# Substitutions in an antibody Fv designed against a bacterial cyclase

The binder covers a surface of a bacterial cyclase where a helical stretch, a loop and neighbouring strands meet, presenting aliphatic and polar side chains along with accessible backbone groups. The binder is an antibody Fv, and both its heavy and light chains reach this surface. All structures are models, and each gain, loss or retention of binding is computed rather than measured.

Target sequence: MAHLIIRHKVADFSKWKTAFDAHADARRKAGSRGGTLYRSADNPNETLIVLEWDSVANARKFTQSSDLQETMKRAGVVDQPALFFLDDGEPVKF

Starting design: VH: QVQLVQSGAEVKKPGASVKVSCKAFGYTLTNDNVHWVRQAPGQGLEWVGWISFILNWKNYAQKFQGRVTMTRDTSISTAYMELSRLRSDDTAVYYCARSRQGLNELDIWGQGTMVTVSS VL: DIQMTQSPSSVSASVGDRVTIACRASESIDNYLNWYQQRPGKAPQLLIYAASSLQSGVPSRFSGSGSGTDFTLTINSLQPEDFATYYCQQNYGFSATFGGGTKLEIK

Co-folded model of the target and the binder:
């Protein structure tokens, strides 16, 4: 199970969230299996999204699409996103 | 330690195209964005556009839409800018500069590539 | 595109002087503003990012301030090496436009 982490800041969380949710089918068709959306405790307009993917290759292909770039611009992303493509994790102990 | 090295000077005729390269040494560009900035003789800095290395996203200044193409080759940590239908007022030094993923400031600059467009 | 207006276009000053350079954005850019120094014949170098944060290795006599649309670069106690051209640059969203530059000349 691969993971993709996306961190970015948005101008207006509510408007961004609406656009993010409307894009869900595109993520499913591209190979995402869902994930978790976090908001920074220090800045509620800074988001971190952890998405599960069927492969790293499909996650990369999705993120390189012009559709995603246009969607993020329209949704009000205001910085260049930071992305991390991750293989399987292992639990950490204290 | 970390450097961006650009291709050499070019002389072109009006109507031609030019392709400038920008190669990273001392690290890989996989997590960076590369911007292209030009400076005509005696003039200020003018942003041309950027390409995300990790995302392959491109954003161009409106002035250059339809004439500029930015590409990258991840296997050799190299970014390219191609400018078509050249005019004499495209004569400038063309810089590449990088910003790290998630940060948008241009902290490392190439040495510049002089492109001269003359009849 | 967001337009950046920089003033003055040139300023003449002496070693030891304090200089202030202004930059105005055509729309709010929060703190997404950077300042660069360019010496003749050289590539630009980053001085300040996020409106007020000093880049590593930049002397503390440089400071930046502002948010929204109005920004200021201040150089306290000018040194001979500070005579150069200074550019502001916005990086809000997916663009990265520059101001017109301010040439700082020795008086």
């Amino acid at each position: 199970m691969a993971h993709l982490i996306i961190r970015h800041k948005v101008a207006d969380f509510s408007k961004w969230k609406t656009a993010f949710d409307a894009h869900a089918d595109a993520r499913r068709k591209a190979g995402s299996r869902g994930g978790t959306l976090y908001r920074s405790a220090d800045n509620p307009n800074e988001t971190l999204i952890v998405l599960e993917w069927d492969s790293v290759a499909n996650a990369r292909k999705f993120t390189q699409s012009s559709d995603l770039q246009e969607t993020m611009k329209r949704a009000g992303v205001v910085d260049q996103p930071a992305l991390f493509f991750l293989d399987d994790g292992e639990p950490v102990k204290f | 330690q970390v450097q961006l090295v650009q291709s050499g000077a070019e002389v072109k005729k009006p109507g031609a195209s030019v392709k400038v390269s920008c190669k990273a040494f001392g690290y890989t560009l996989t997590n960076d964005n590369v911007h292209w900035v030009r400076q005509a003789p005696g003039q200020g800095l003018e942003w041309v556009g950027w390409i995300s290395f990790i995302l392959n996203w491109k954003n161009y200044a409106q002035k250059f839409q339809g004439r500029v193409t930015m590409t990258r080759d991840t296997s050799i940590s190299t970014a390219y800018m191609e400018l078509s239908r050249l005019r004499s007022d495209d004569t400038a030094v063309y810089y590449c500069a990088r910003s790290r993923q998630g940060l948008n400031e241009l902290d490392i600059w190439g040495q510049g590539t002089m492109v001269t467009v003359s009849s | 595109d967001i337009q950046m207006t920089q003033s003055p276009s040139s300023v003449s000053a002496s070693v030891g002087d304090r200089v202030t350079i202004a930059c105005r954005a055509s729309e709010s850019i929060d703190n997404y503003l950077n300042w660069y120094q360019q010496r003749p014949g050289k590539a630009p170098q980053l001085l300040i990012y996020a409106a007020s944060s000093l880049q590593s290795g930049v002397p503390s006599r440089f400071s930046g301030s502002g948010s929204g649309t109005d920004f200021t670069l201040t150089i306290n106690s000018l040194q001979p090496e500070d005579f150069a051209t200074y550019y502001c640059q916005q990086n809000y969203g997916f663009s990265a436009t520059f101001g017109g530059g301010t040439k700082l000349e020795i008086k």

Residues are numbered sequentially along each chain, not by an antibody scheme. Each mutant is made from, and compared with, the working design, meaning the best design so far.

(1) Heavy-chain Gln101 to Glu, in CDR-H3, is predicted to be tolerated, with no clear change, and is not adopted. Gln101 lies against target Ala82 and Leu83 and hydrogen-bonds to the Leu83 backbone, whereas Glu keeps only the Ala82 contact. Heavy-chain Asn31 now meets target Ala82 and bonds to the Leu83 backbone, which may offset the loss.

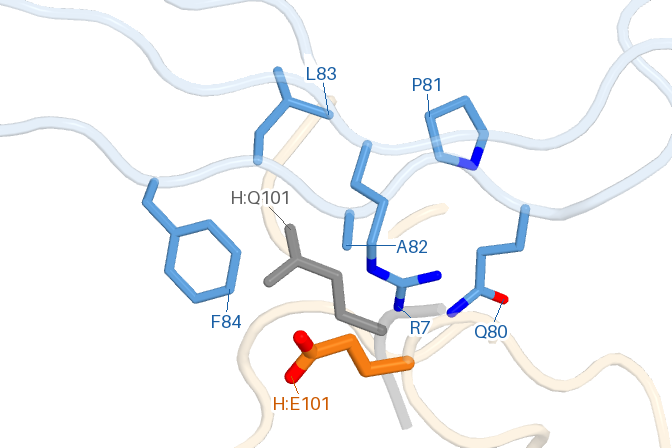
Heavy-chain Gln101 (gray) to Glu (orange), with target residues including Ala82 and Leu83 in blue. Throughout, dashed lines are the polar contacts of just the one model drawn; some don't hold up in repeat predictions, and the text doesn't count them.

(2) Heavy-chain Leu55 to Arg, in CDR-H2, is strongly disfavored by the calculation. Leu55 rests against target Thr63 and Leu83, where helix meets strand. The mutant cannot be placed reliably, so its contacts are unknown, but a charged guanidinium group probably suits this largely nonpolar spot poorly.

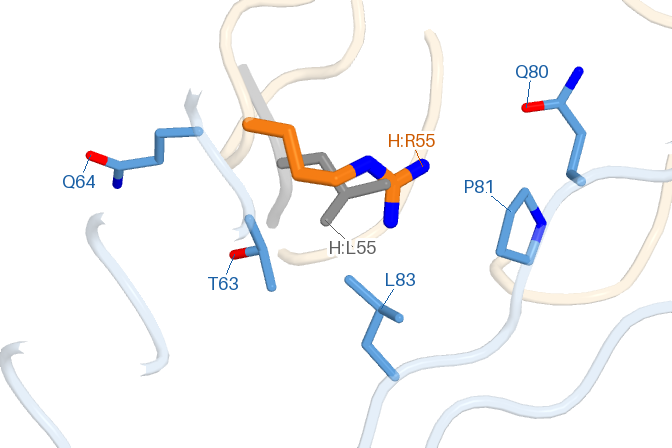
Heavy-chain Leu55 to Arg, with target Thr63, Gln64 and Leu83.

(3) Heavy-chain Gln101 to Leu comes out behind in the prediction. No dependable model of this complex is obtained. Leucine cannot reproduce the glutamine's side-chain hydrogen bond to the target Leu83 backbone, a loss that may be costly unless another residue supplies the bond.

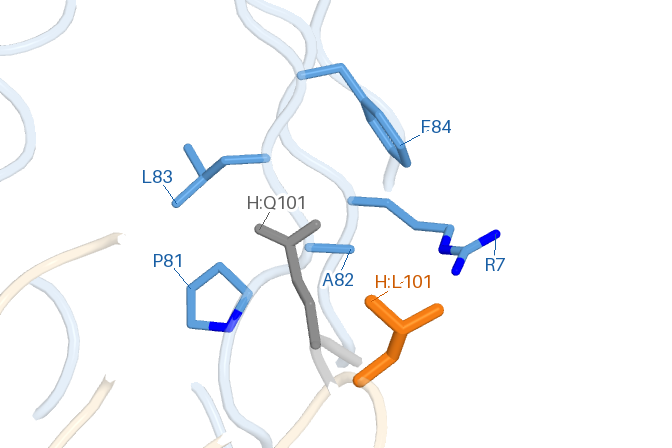
Heavy-chain Gln101 to Leu, with target Ala82, Leu83 and Phe84.

(4) Light-chain Phe94 to Glu, in CDR-L3, is predicted to diminish binding sharply. The phenyl ring lies against target Lys73 and Val77, while the mutant's position on the target is uncertain. Although an acid could in principle pair with the lysine, the result suggests that nonpolar contact with its aliphatic stem and the valine matters more.

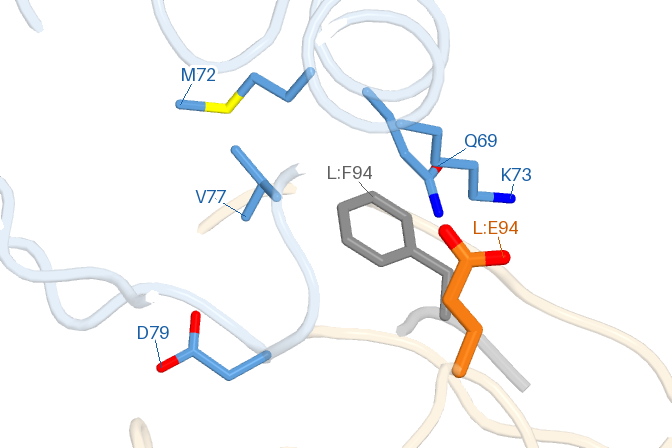
Light-chain Phe94 to Glu, with target Lys73 and Val77.

(5) Heavy-chain Leu55 to Tyr is inferior by the score. Tyrosine retains contact with target Leu83, hydrogen-bonds to its backbone and reaches target Phe85, but gives up Thr63 on the target helix. The added interactions bring no net benefit, perhaps because a rigid ring fits this junction less well than an aliphatic chain.

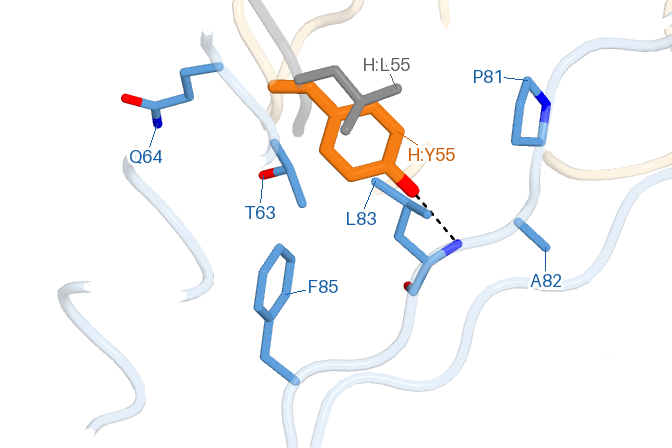
Heavy-chain Leu55 to Tyr, with target Thr63, Leu83 and Phe85.

(6) Light-chain Tyr32 to Glu, in CDR-L1, is predicted to be damaging. The ring's contacts with target loop residues Val78 and Asp79 are exchanged for a salt bridge to target Lys9. Surface ion pairs compete with water, and this one apparently does not repay the lost cover over the loop.

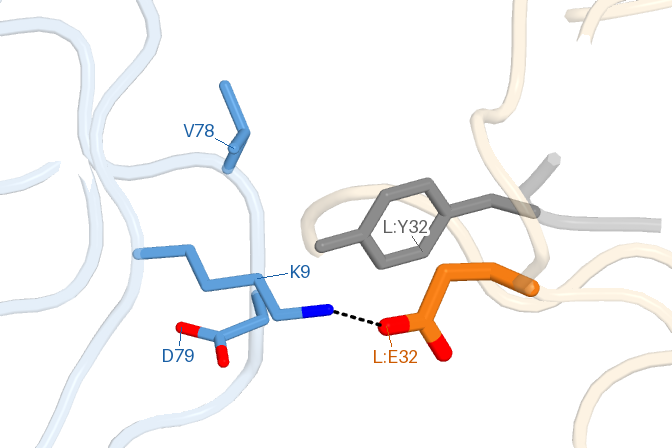
Light-chain Tyr32 to Glu, with target Lys9, Val78 and Asp79.

(7) Light-chain Tyr32 to Phe is favored by the calculation and enters the working design. Phenylalanine sits against target Val78 and Asp79 just as tyrosine does, so the contacts do not account for the gain. Together with the glutamate mutant, this suggests that the ring is useful and the hydroxyl dispensable.

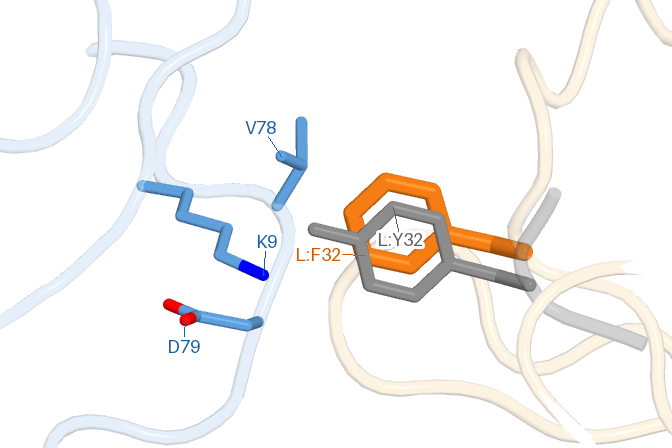
Light-chain Tyr32 to Phe, with target Lys9, Val78 and Asp79.

(8) Light-chain Gly93 to Val, in CDR-L3, falls behind in the prediction. The backbone-to-backbone hydrogen bond with target Val78 persists, and the new side chain also touches that residue, but light-chain Phe94 loses a contact with target Gln69. A β-branched residue may constrain the binder loop and shift the neighbouring ring.

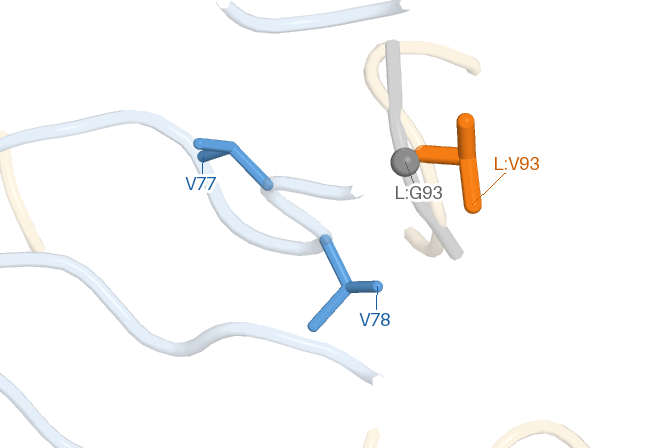
Light-chain Gly93 to Val, with target Val77 and Val78.

(9) Heavy-chain Trp50 to Tyr, in CDR-H2, is about level by the score, and Trp is retained. Both rings lie against target Gln80. Tyrosine adds a hydrogen bond to it, while heavy-chain Asn33 loses its close packing with the same glutamine, and these changes may cancel.

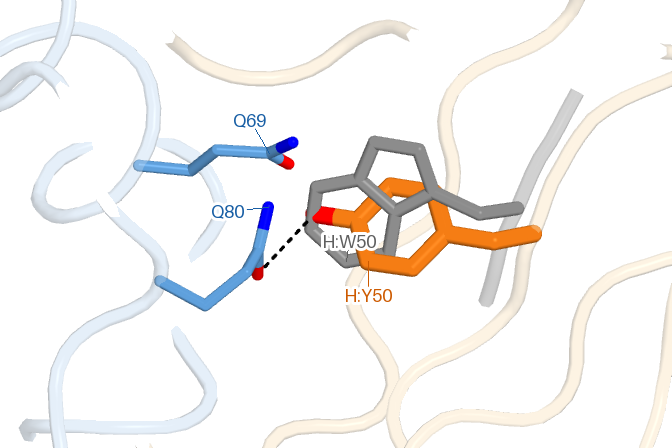
Heavy-chain Trp50 to Tyr, with target Gln69 and Gln80.

(10) Heavy-chain Leu55 to Met is predicted to boost binding and is carried forward. Methionine has the same partners as leucine, target Thr63 and Leu83. Given the arginine and tyrosine results, a plausible reading is that this junction prefers an uncharged, nonaromatic side chain, and that a flexible, unbranched one settles into it more easily.

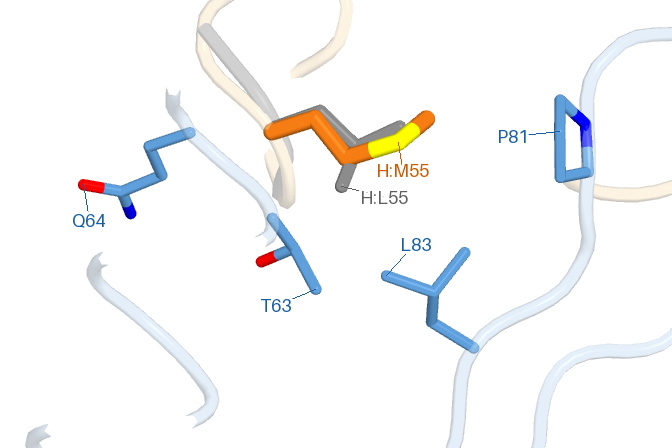
Heavy-chain Leu55 to Met, with target Thr63 and Leu83.

(11) Heavy-chain Trp57 to Glu, in CDR-H2, is predicted to be severely damaging. The indole spans target Leu68, Gln69 and Met72 and donates a hydrogen bond to the target Thr63 backbone. The mutant yields no trustworthy arrangement, but a small acidic side chain would be expected to provide neither the broad nonpolar face nor the donor.

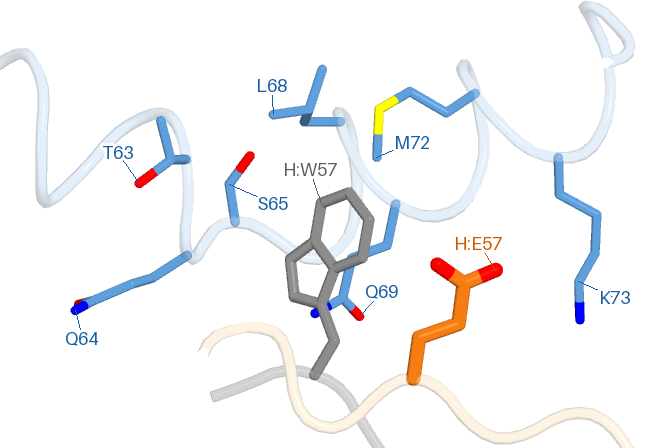
Heavy-chain Trp57 to Glu, with target Thr63, Leu68, Gln69 and Met72.

(12) Light-chain Gly93 to Arg comes out roughly even in the prediction and is not kept. Arginine preserves the backbone bond to target Val78 and adds contact with that residue, while heavy-chain Asn104 loses a hydrogen bond to the target Gln80 backbone. Glycine is thus not strictly required, and a chain that is slender near its base may be easier to accommodate than valine.

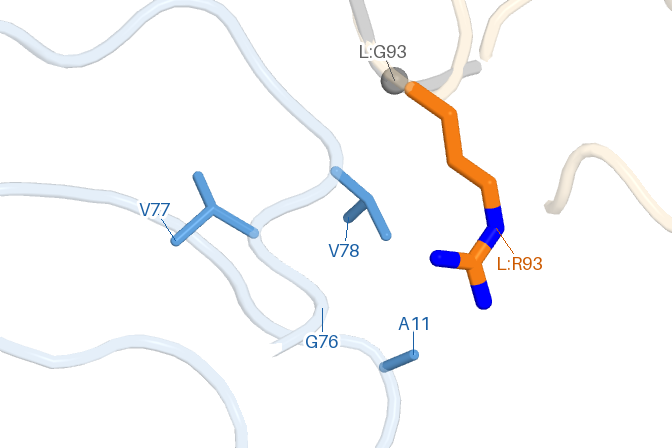
Light-chain Gly93 to Arg, with target Ala11, Gly76, Val77 and Val78.

(13) Light-chain Gly93 to Tyr is far inferior by the score. Tyrosine keeps the backbone bond and leans on target Val78. In addition, heavy-chain Trp57 gains a hydrogen bond to the target Ser65 backbone, and light-chain Phe94 reaches target Pro81. These gains do not explain the outcome, although strain from fitting a bulky ring is one possibility.

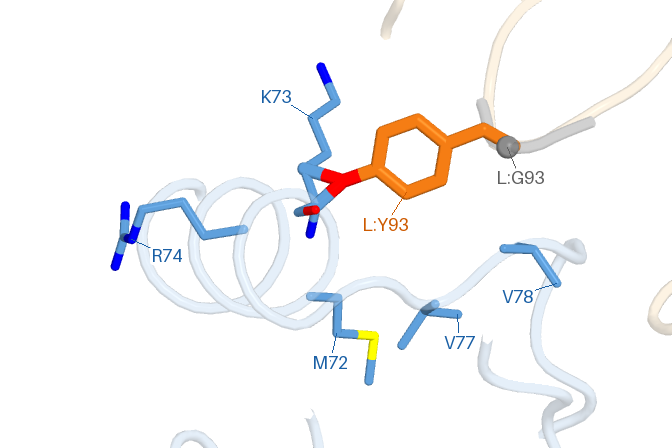
Light-chain Gly93 to Tyr, with target Lys73, Val77 and Val78.

(14) Heavy-chain Gly102 to Tyr, in CDR-H3, is disfavored by the calculation. In the working design, this glycine forms a main-chain hydrogen bond with the backbone of target Gln80. Tyrosine loses that bond and only grazes target Arg7 and Ala82, suggesting that the absence of a side chain lets the two backbones approach.

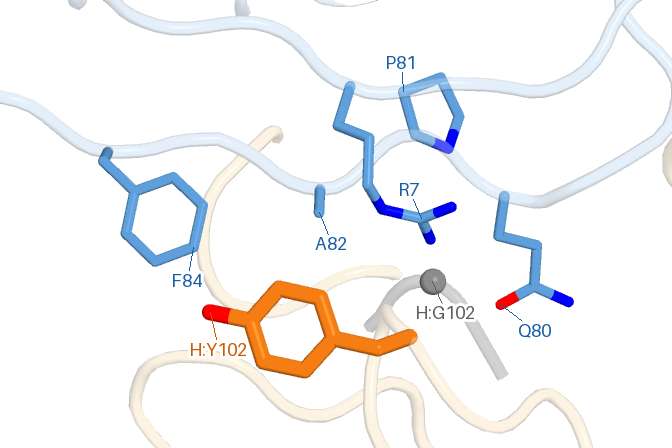
Heavy-chain Gly102 to Tyr, with target Arg7, Gln80 and Ala82.

(15) Heavy-chain Leu103 to Arg, in CDR-H3, is predicted to be advantageous and joins the working design. Both residues make only glancing contact with target Gln80, and no salt bridge appears, so direct contacts leave the gain unexplained. Better solvation or an effect on loop shape is conceivable.

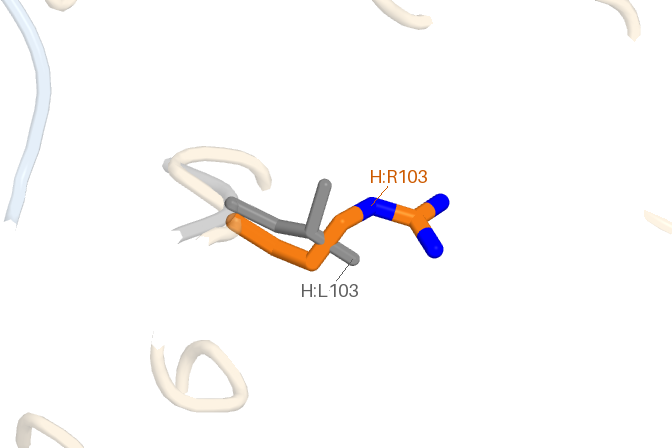
Heavy-chain Leu103 to Arg, with no target residue near enough to be drawn.

(16) Heavy-chain Gln101 to Trp is predicted to diminish binding. The indole contacts target Ala82 and Phe84 but lacks the glutamine's bond to the target Leu83 backbone. Heavy-chain Asn31 takes over that bond, as in the glutamate mutant, and lies against target Ala82 and Leu83. Here, however, the backbone bond between heavy-chain Gly102 and target Gln80 is also lost, which may tip the balance.

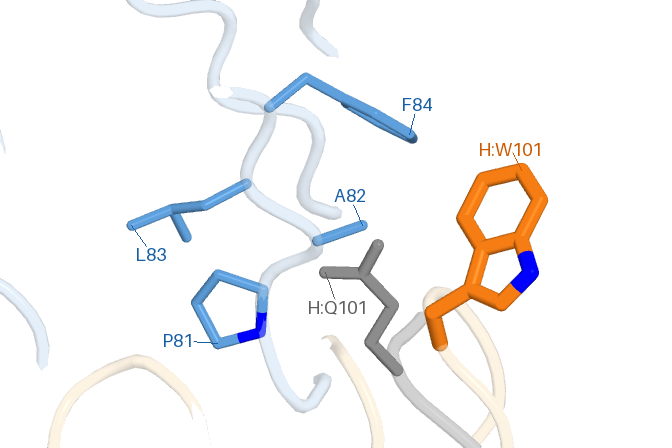
Heavy-chain Gln101 to Trp, with target Ala82, Leu83 and Phe84.

(17) Light-chain Gly93 to Tyr, now in a design containing heavy-chain Arg103, comes out behind in the prediction. The backbone bond to target Val78 remains, the ring touches target Gly76 and Val78, and light-chain Phe94 gains contacts with target Asp79 and Gln80. The penalty is smaller than before, and again the contacts do not reveal its cause.

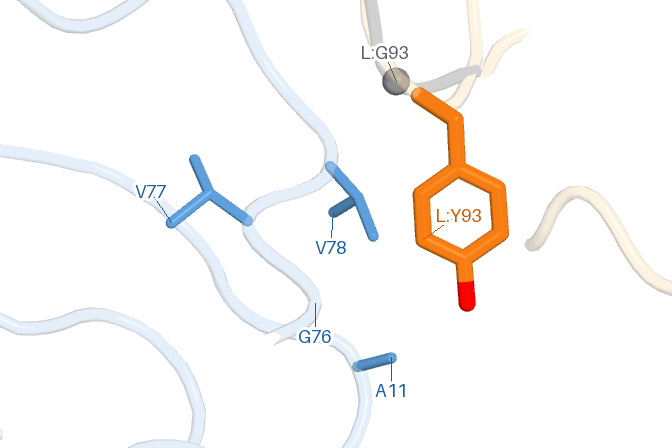
Light-chain Gly93 to Tyr, with target Ala11, Gly76, Val77 and Val78.

The best design overall is mutant 15, which combines light-chain Tyr32 to Phe, heavy-chain Leu55 to Met and heavy-chain Leu103 to Arg. It comes out far ahead of the starting design in the prediction, and its interface is modelled with moderate confidence.

Final design: VH: QVQLVQSGAEVKKPGASVKVSCKAFGYTLTNDNVHWVRQAPGQGLEWVGWISFIMNWKNYAQKFQGRVTMTRDTSISTAYMELSRLRSDDTAVYYCARSRQGRNELDIWGQGTMVTVSS VL: DIQMTQSPSSVSASVGDRVTIACRASESIDNFLNWYQQRPGKAPQLLIYAASSLQSGVPSRFSGSGSGTDFTLTINSLQPEDFATYYCQQNYGFSATFGGGTKLEIK

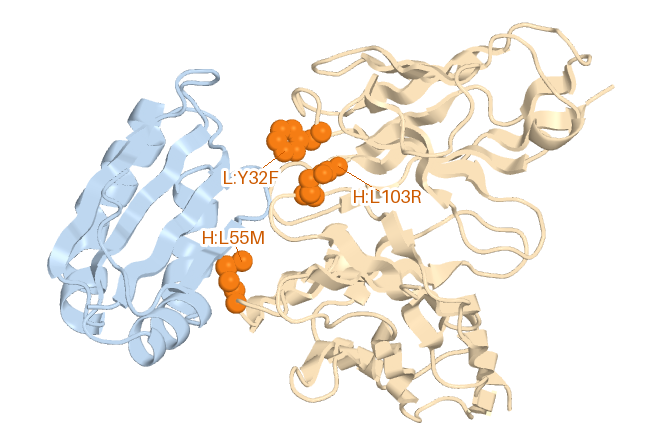
The whole final complex, with the target pale blue, the binder pale orange and the side chains that differ from the start as orange spheres.

On the helical part of this target, the predictions favor a large aromatic at heavy-chain position 57, where Trp covers target Thr63, Gln64, Leu68, Gln69 and Met72. At the adjoining strand, heavy-chain Ile54 and Met55 meet target Leu83, with Met preferred to Leu at position 55 and both preferred to Tyr or Arg. Along the target loop, the favored arrangement has light-chain Phe32 against target Val78 and Asp79, and light-chain Phe94 against target Val77 and the nearby helical Lys73.

The favored designs also keep hydrogen bonds to the target backbone: from light-chain Gly93 to target Val78, from heavy-chain Gly102 to target Gln80, and from the heavy-chain Gln101 side chain to target Leu83. In the final model, heavy-chain Asn33, His35 and Ser99 also bond to target Gln80, though these positions are untested. Arg is favored over Leu at heavy-chain 103 for unclear reasons, while Tyr at heavy-chain 50, Glu at heavy-chain 101 and Arg at light-chain 93 are merely tolerated.

The predictions argue against charge at the nonpolar contacts, namely Arg at heavy-chain 55 and Glu at heavy-chain 57 or light-chain 32 and 94. They also disfavor Val or Tyr at light-chain 93, Tyr at heavy-chain 102, and Leu or Trp at heavy-chain 101. At positions already in close contact, they favor conservative substitutions that preserve the existing packing and backbone bonds over bulkier ones that simply touch more of the target.